Sequence edits in an antibody Fv modelled against a Rap1a immunity protein domain

The target is a Rap1a immunity protein domain-containing protein from Betaproteobacteria: MPHIHRSHFTWNLLRAAAAALALGLACNAASAMTLREMRALEKSDKKQGENYINYFLVGAMEGALEAHNQAVRNGAKPSICLNGRRLEPHMARSLFDTELKRNVGVYEADMSVQLVIANALTTVYAC

The starting Fv, with VH and VL each numbered sequentially: VH: QVQLQESGPGLVKPSQTLSLTCTVSAYSITGGLFWNWIRQHPGKGLEWIGYIDSRGSTNYNPSLKSRVTISRDTSKNQFSLKLSSVTAADTAVYYCAREGIQGFFDSWGQGTTLTVSS VL: DIQMTQSPSSLSASVGDRVTITCRASQNIRNWLAWYQQKPGKVPKPLIYSADSLQSGVPSRFSGSGSGTDFTLTISSLQPEDVATYFCHQDYSGDETFGAGTKLELK

The two are predicted to dock like this:
């Protein structure tokens, strides 16, 4: 019985699992701007902070819509229905601000900006 | 139900350093966004002094910045104000307050009166 | 820093009157404006956040409006318990500021 093959496979699988876990944890930790980080940046950079956050919100809005459209193409039930309308870039900030204003006490500082925008889209453009 | 309570001396002599502490109950100071000091001169309006955020970064009113230090002790769930070189113009009621995501002071302490008198 | 100009500095009104208090910011602050009520001998209390959103437990006769630089607090029908000083506050910048306050008294 080749015990050598069993121990070599186990060691390689452990190393691969550890690498996959480390990569997964690193990706998750790097993927989201929190509400705390957004507010701190806005308040600390008077010249650029508002513009940076506004552009980030546009990207988050467009990314959420693209991710939703991809999921629908792959068989998910639609949850955002624009009914032929286009989202204009300037709407991103208004959607975000309205969602926070309507939901005092729902969003915590460590929650992502993306979560707020995604929820705003499904609320305002509900199917 | 977060509760904030200021403590410190009621009387300070000119040129000394004012030191106040805010004790926070029923909420961790690492959980909120901004922890503020605000003061109100006798018969006057409110003046923002500064904040320390949940990560320890500070920002101060530019007119007071050279004399202000705000710090925190997370193990005691407290944050503190030091104001150096006080004069009679620093006589006021001093409040601590929590500022949340919506950008308003949602919880205030009761206030503590500080008198600067020779 | 951002200056907040409140007017009037004081006013007297009768029970049932519509009361309007204004606040002007020295630069665009979008909707990062709050209103506070301070009754005599009491700590300030939030009324309005985000320019027009009513804080929980605040009577519906209070309302806020405006964006950018010009903001208004309105009391639709003044009650005796509304005697207080009212402050606006901006949190658009990290250098936060208050208006000088408006003292509201009964005639």
């Amino acid at each position: 019985m080749p015990h050598i093959h069993r121990s070599h496979f186990t060691w390689n699988l452990l190393r691969a699992a550890a690498a996959a876990l480390a990569l997964g944890l690193a990706c998750n930790a790097a993927s989201a701007m929190t509400l705390r980080e957004m507010r701190a940046l806005e308040k600390s950079d008077k010249k650029q902070g508002e513009n940076y956050i506004n552009y980030f919100l546009v990207g988050a809005m467009e990314g959420a819509l693209e991710a939703h459209n991809q999921a629908v193409r792959n068989g998910a039930k639609p949850s955002i229905c624009l009914n032929g309308r286009r989202l204009e870039p300037h709407m991103a900030r208004s959607l975000f601000d309205t969602e926070l204003k309507r939901n005092v006490g729902v969003y915590e500082a460590d929650m992502s900006v993306q979560l707020v925008i995604a929820n705003a889209l499904t609320t305002v453009y509900a199917c | 139900q977060v509760q904030l309570q200021e403590s410190g001396p009621g009387l300070v002599k000119p040129s000394q350093t004012l030191s106040l502490t805010c004790t926070v109950s029923a909420y961790s100071i690492t959980g909120g966004l901004f922890w503020n000091w605000i003061r109100q001169h006798p018969g006057k309006g409110l003046e923002w002094i500064g904040y320390i955020d949940s990560r320890g970064s500070t920002n101060y009113n530019p007119s007071l910045k050279s004399r202000v230090t705000i710090s925190r002790d997370t193990s005691k769930n407290q944050f503190s104000l030091k104001l150096s070189s006080v004069t009679a113009a620093d006589t006021a009621v001093y409040y601590c307050a929590r500022e949340g995501i919506q950008g308003f002071f949602d919880s205030w302490g009761q206030g503590t009166t500080l008198t600067v008198s020779s | 820093d951002i200056q907040m100009t409140q007017s009037p500095s004081s006013l007297s009104a009768s029970v049932g009157d519509r009361v309007t208090i204004t606040c002007r910011a020295s630069q665009n602050i979008r909707n990062w404006l709050a209103w506070y009520q301070q009754k005599p001998g009491k700590v300030p209390k939030p009324l309005i956040y985000s320019a027009d959103s009513l804080q929980s437990g605040v009577p519906s006769r209070f309302s806020g409006s405006g964006s950018g630089t010009d903001f208004t607090l309105t009391i639709s029908s003044l009650q005796p318990e509304d005697v207080a000083t009212y402050f606006c506050h901006q949190d658009y910048s990290g250098d936060e500021t208050f208006g000088a306050g408006t003292k509201l008294e009964l005639k």

All structures and outcomes here are computed predictions, not measurements.

The VL W32Y variant is predicted to bind about as strongly as the starting design. In CDR-L1, tyrosine keeps tryptophan's packing against target R39 and adds hydrogen bonds to target E42 and R93. However, the salt bridge between VL D95 and target K46 disappears, which may offset them. The starting design remains the current lead.

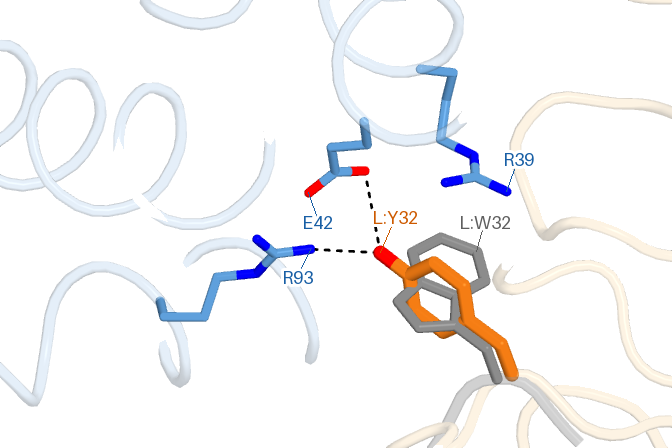
VL W32Y near target R39, E42 and R93, with the old side chain gray, the new one orange and target residues blue. The close-ups each come from a single predicted structure, whose polar contacts are dashed; some don't hold up in repeat predictions, and the text doesn't count them.

Combining VH G31K, VL W32Y and VL Y92K brings a predicted gain in affinity. VL Y32 again bonds to target E42 and R93, and now packs against E42 too. In CDR-L3, VL K92 gives up tyrosine's hydrogen bond and packing with target E50, but brings positive charge near target E42, D45 and E50. VH K31, in CDR-H1, only grazes the target, as glycine did. This comparison cannot apportion credit, and all three edits enter the current lead.

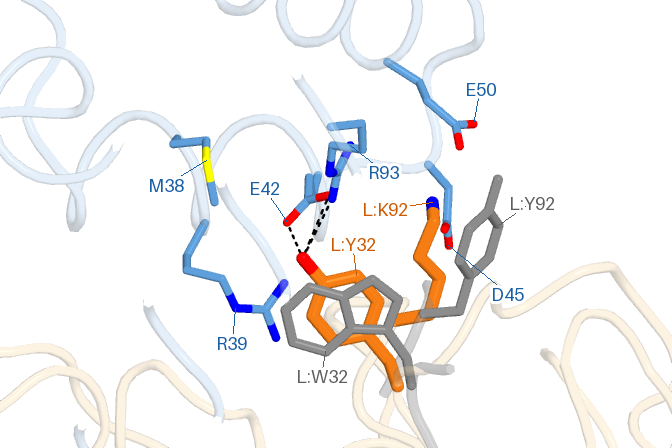
VL W32Y and Y92K among target M38, R39, E42, D45, E50 and R93.

The VL Y32W variant is expected to be a weaker binder than the current lead. Restoring tryptophan preserves packing on target R39 but forfeits the contacts with target E42 and R93. In this background tyrosine matters, probably because its hydroxyl can both donate and accept hydrogen bonds.

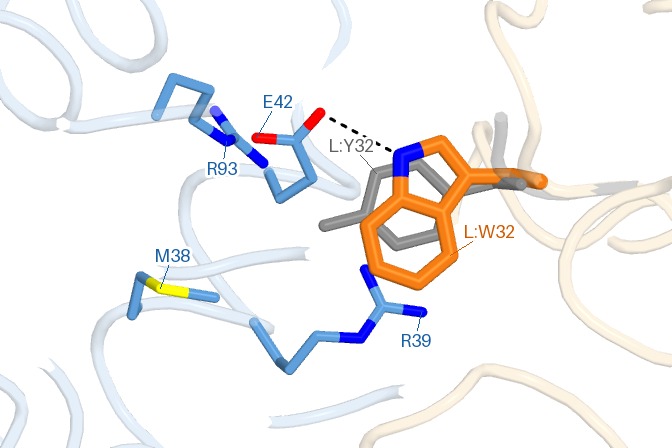
VL Y32W beside target M38, R39, E42 and R93.

The VL N31I variant is predicted to associate more readily than the current lead. Asparagine at this CDR-L1 position hardly reaches target D97 and K101, whereas isoleucine packs against D97, plausibly filling unused space. Elsewhere, VH K31 settles against target E108 and forms a backbone hydrogen bond with target A109, while VL K92 bonds to the backbone of target E42. This variant becomes the current lead.

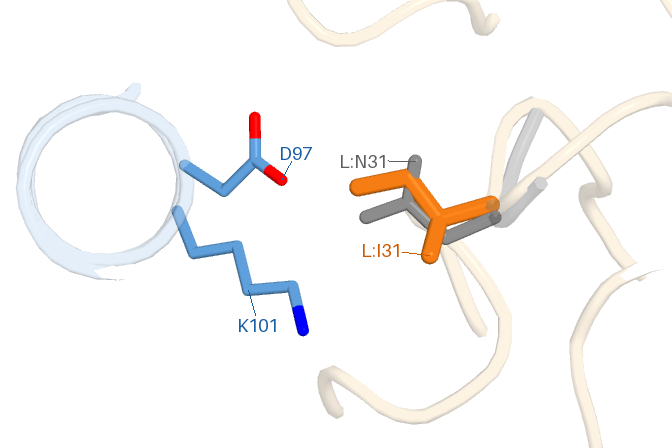
VL N31I beside target D97 and K101.

The VH F104I variant is predicted to bind less strongly. The CDR-H3 phenylalanine rests against target V104, while isoleucine makes no lasting contact, suggesting that this hydrophobic spot needs the ring's reach. VH K31 also loses its hold on target E108 and A109.

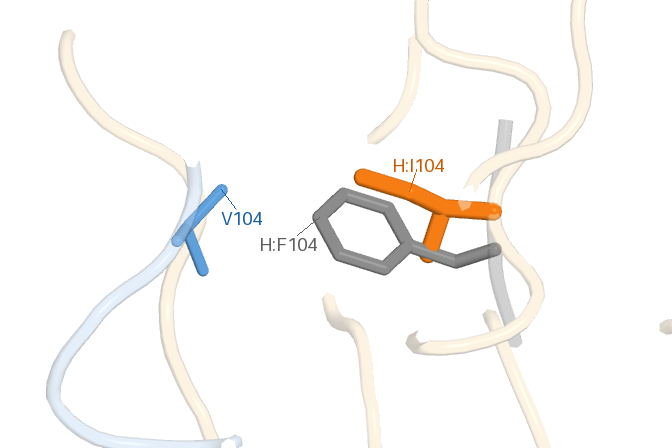
VH F104I opposite target V104.

Together, VH I101L, VL S50K and VL D52K incur a large predicted loss of affinity. In CDR-H3, isoleucine packs against target L35, R39 and L100, but leucine retains only L35. In CDR-L2, the lysines abolish both serine's packing and aspartate's salt bridge with target K101. Poorer shape fit and positive charge near a target lysine could each contribute.

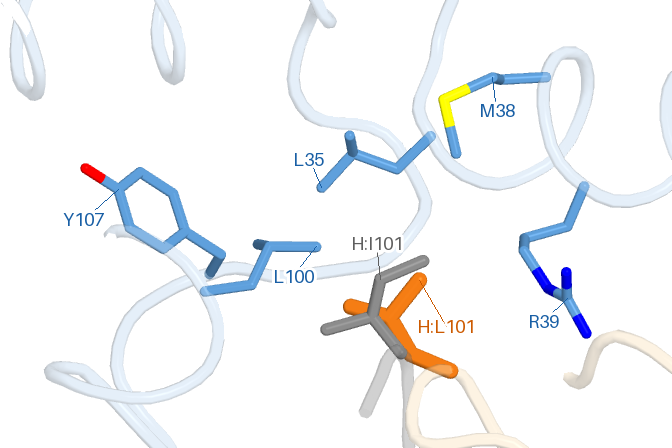
VH I101L among target L35, M38, R39, L100 and Y107.

The variant carrying VH G32N, VH L33M and VL R30P is modelled as a far weaker binder. No reliable pose emerges, so its contacts cannot be interpreted. In the current lead, VH G32 lies near target A109, VH L33 packs against target R36 and A109, and VL R30 forms salt bridges with target E50 and D97. Proline cannot make those bridges, but any of the three edits could be responsible.

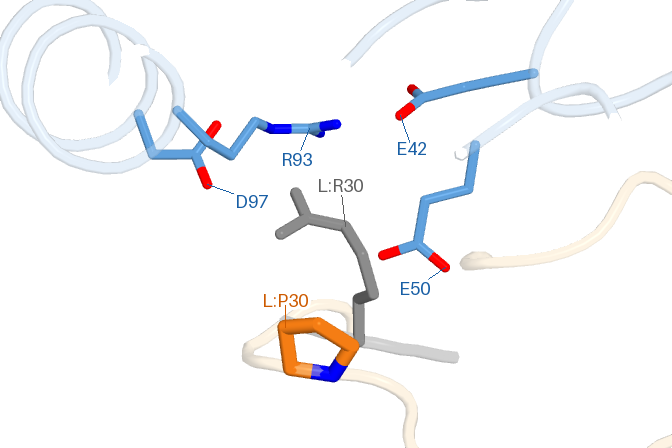
VL R30P with target E42, E50, R93 and D97.

The VL S50N variant is predicted to associate much less readily than the current lead. Serine packs against target K101, which asparagine merely brushes, and VH K31 again leaves target E108 and A109. The site may have room only for a small residue, although the local change hardly explains so large a loss.

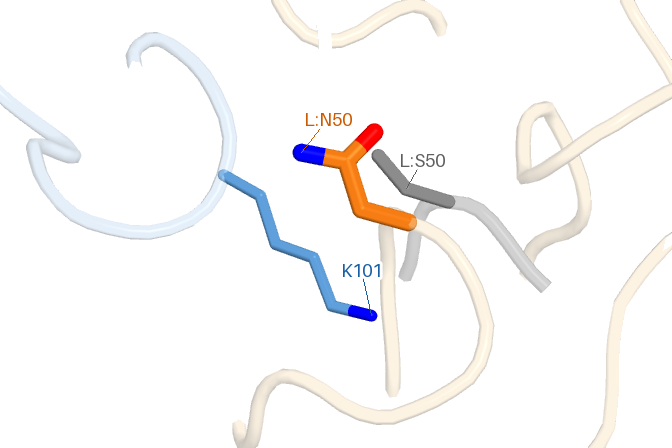
VL S50N beside target K101.

The VL R30E variant is expected to bind far less strongly. Arginine in CDR-L1 pairs with target E50 and D97 while sitting close to the like-charged target R93. Glutamate inverts this arrangement, pairing with R93 but facing both acids. The acids appear to dominate this part of the surface.

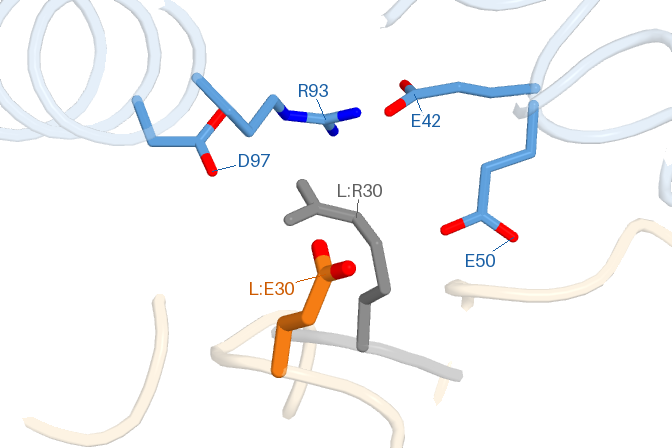
VL R30E among target E42, E50, R93 and D97.

For VL K92Y, the prediction is a loss of affinity. Tyrosine packs against target K46 and E50 and recovers its hydrogen bond to E50, but lysine's bond to the backbone of target E42 goes, as do the VH K31 contacts. Positive charge appears to suit this acidic patch better than added packing does.

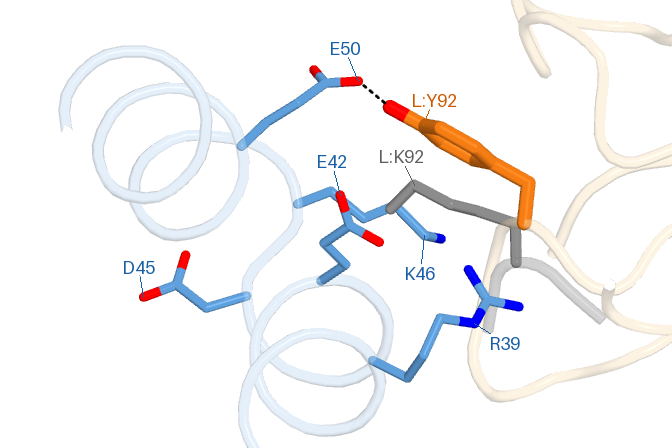
VL K92Y near target R39, E42, D45, K46 and E50.

The VL D91S variant is expected to be a stronger binder than the current lead. Serine in CDR-L3 keeps the backbone hydrogen bonds to target R39 and K43 but surrenders aspartate's salt bridges to both, while VL K92 gains a bridge to target E50. Since VH E99 and VL E96 already pair with K43, a third carboxylate may cost more in desolvation and repulsion than it returns. The edit joins the current lead.

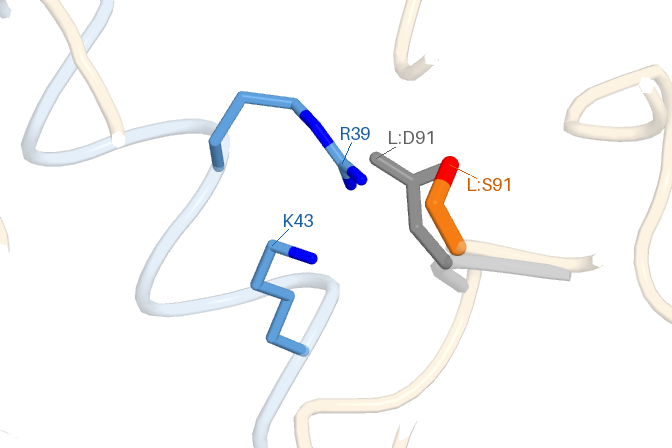
VL D91S beside target R39 and K43.

The VL S53W variant is predicted to associate about as readily as the current lead. Serine in CDR-L2 scarcely meets target K101, whereas tryptophan bonds to its backbone and packs against both it and target R102. VL Y32 meanwhile loses its hydrogen bond to target R93, perhaps cancelling the benefit. Serine is retained.

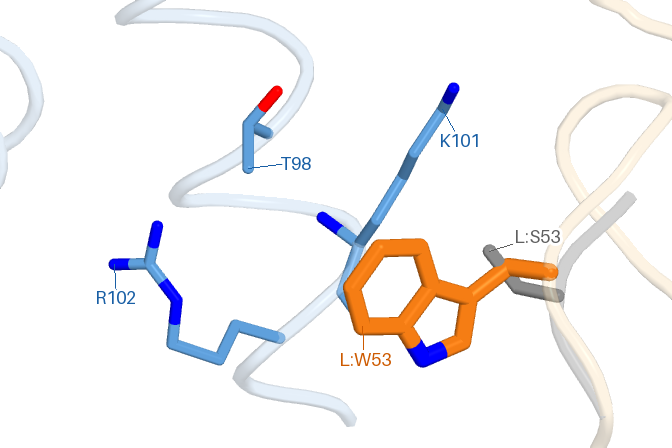
VL S53W near target T98, K101 and R102.

The VL D52Q variant is predicted to bind much less strongly. Neutral glutamine loses the salt bridge to target K101 and finds no replacement contact, and VH Q102 loses its bond to the backbone of target N103. Unlike the aspartate formerly at VL 91, this one seems to supply a charge the interface needs.

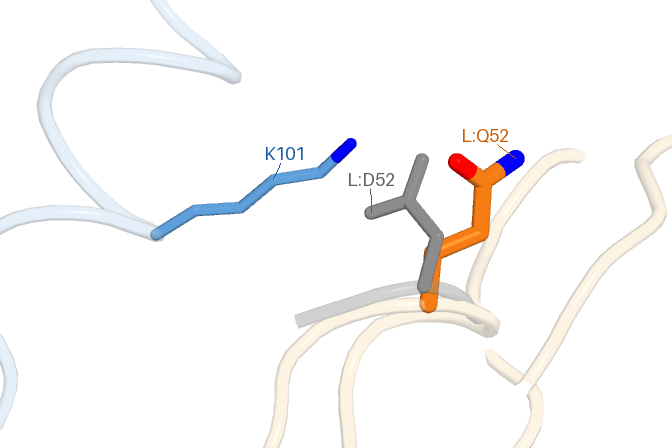
VL D52Q opposite target K101.

The combination of VH K31S, VL I31S and VL Y32K gives a large predicted drop in affinity. The serines relinquish the VH contacts with target E108 and A109 and the VL packing on target D97. Lysine replaces tyrosine's packing and hydrogen bonds with a positive charge near target R39, which is likely repulsive. The individual costs cannot be separated.

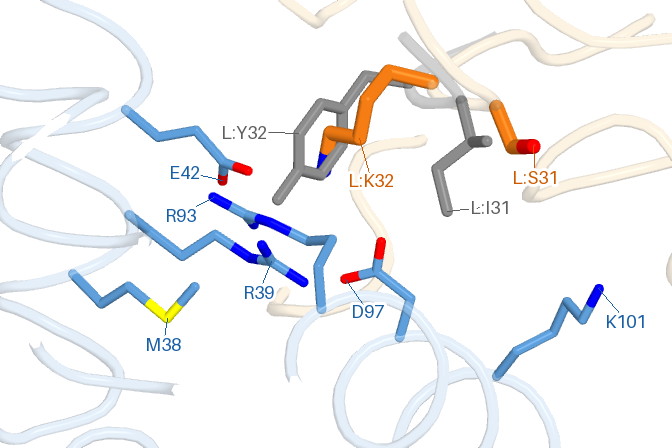
VL Y32K and I31S with target M38, R39, E42, R93, D97 and K101.

The variant with VH F34H, VL I31V and VL D52G is modelled as a weaker binder than the current lead. In CDR-H1, histidine keeps phenylalanine's packing on target K43 but not on target R39. The shorter valine loses target D97, and glycine cannot bridge to target K101. The decline is milder than with VL D52Q alone, so the missing bridge may not fully explain that earlier result.

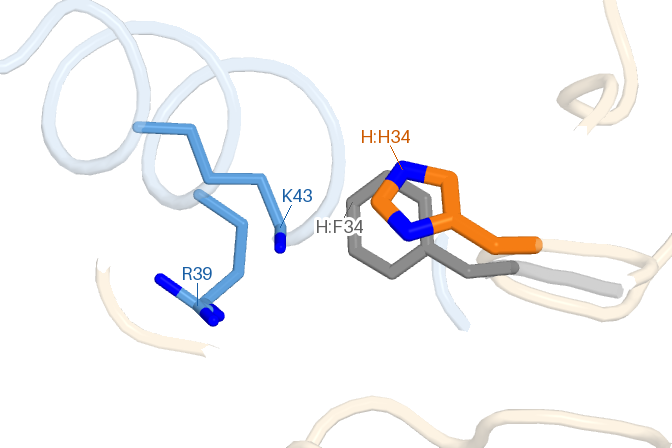
VH F34H beside target R39 and K43.

The variant combining VH K31S, VL Y32K and VL S53M is predicted to associate less readily than the current lead. The first two edits again remove the contacts with target E108 and A109 and put like charge near target R39, while methionine adds packing on target K101 and R102. The loss is smaller than when VL I31S accompanied them, which could reflect the retained isoleucine, the methionine or both.

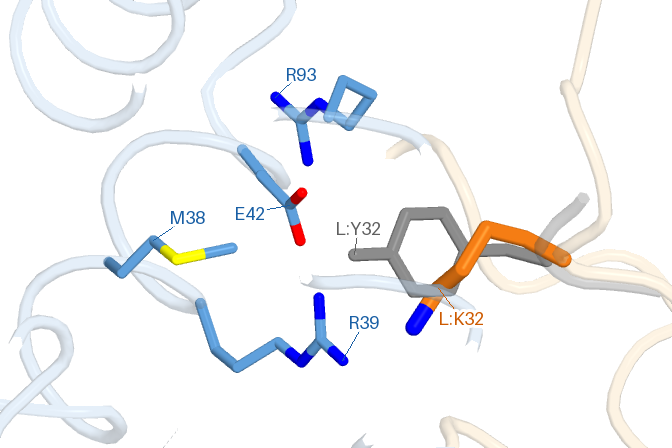
VL Y32K near target M38, R39, E42 and R93.

The best design overall is the VL D91S variant, which carries VH G31K and VL N31I, W32Y, D91S and Y92K. Its interface is modelled with confidence, and it is predicted to bind far more strongly than the starting design.

Its sequence is: VH: QVQLQESGPGLVKPSQTLSLTCTVSAYSITKGLFWNWIRQHPGKGLEWIGYIDSRGSTNYNPSLKSRVTISRDTSKNQFSLKLSSVTAADTAVYYCAREGIQGFFDSWGQGTTLTVSS VL: DIQMTQSPSSLSASVGDRVTITCRASQNIRIYLAWYQQKPGKVPKPLIYSADSLQSGVPSRFSGSGSGTDFTLTISSLQPEDVATYFCHQSKSGDETFGAGTKLELK

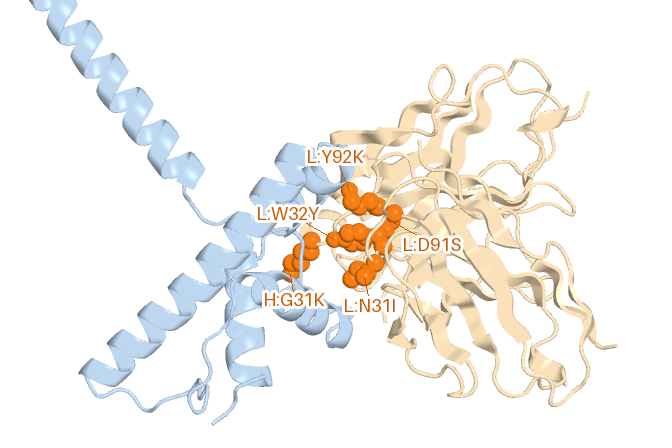
The final complex, with the target pale blue, the binder pale orange and side chains that differ from the start as orange spheres.

Against this target, the predictions favor charge matched to each local patch: arginine at VL 30 and lysine at VL 92 facing the target's acids, and aspartate at VL 52 facing target K101. Around target R39 and K43, they favor neutral serine at VL 91, with VH E99 and VL E96 left to pair with K43. They also favor tyrosine at VL 32 to link target R39, E42 and R93, isoleucine at VL 31 against target D97, a small serine at VL 50, and phenylalanine at VH 104 against target V104. VH K31, L33, F34 and I101 also carry the interface, although none was changed alone. The predictions disfavor an acid at VL 30, loss of the acid at VL 52, larger residues at VL 50 and, less certainly, lysine at VL 32. Extra bulk at VL 53 adds contacts without a clear predicted benefit.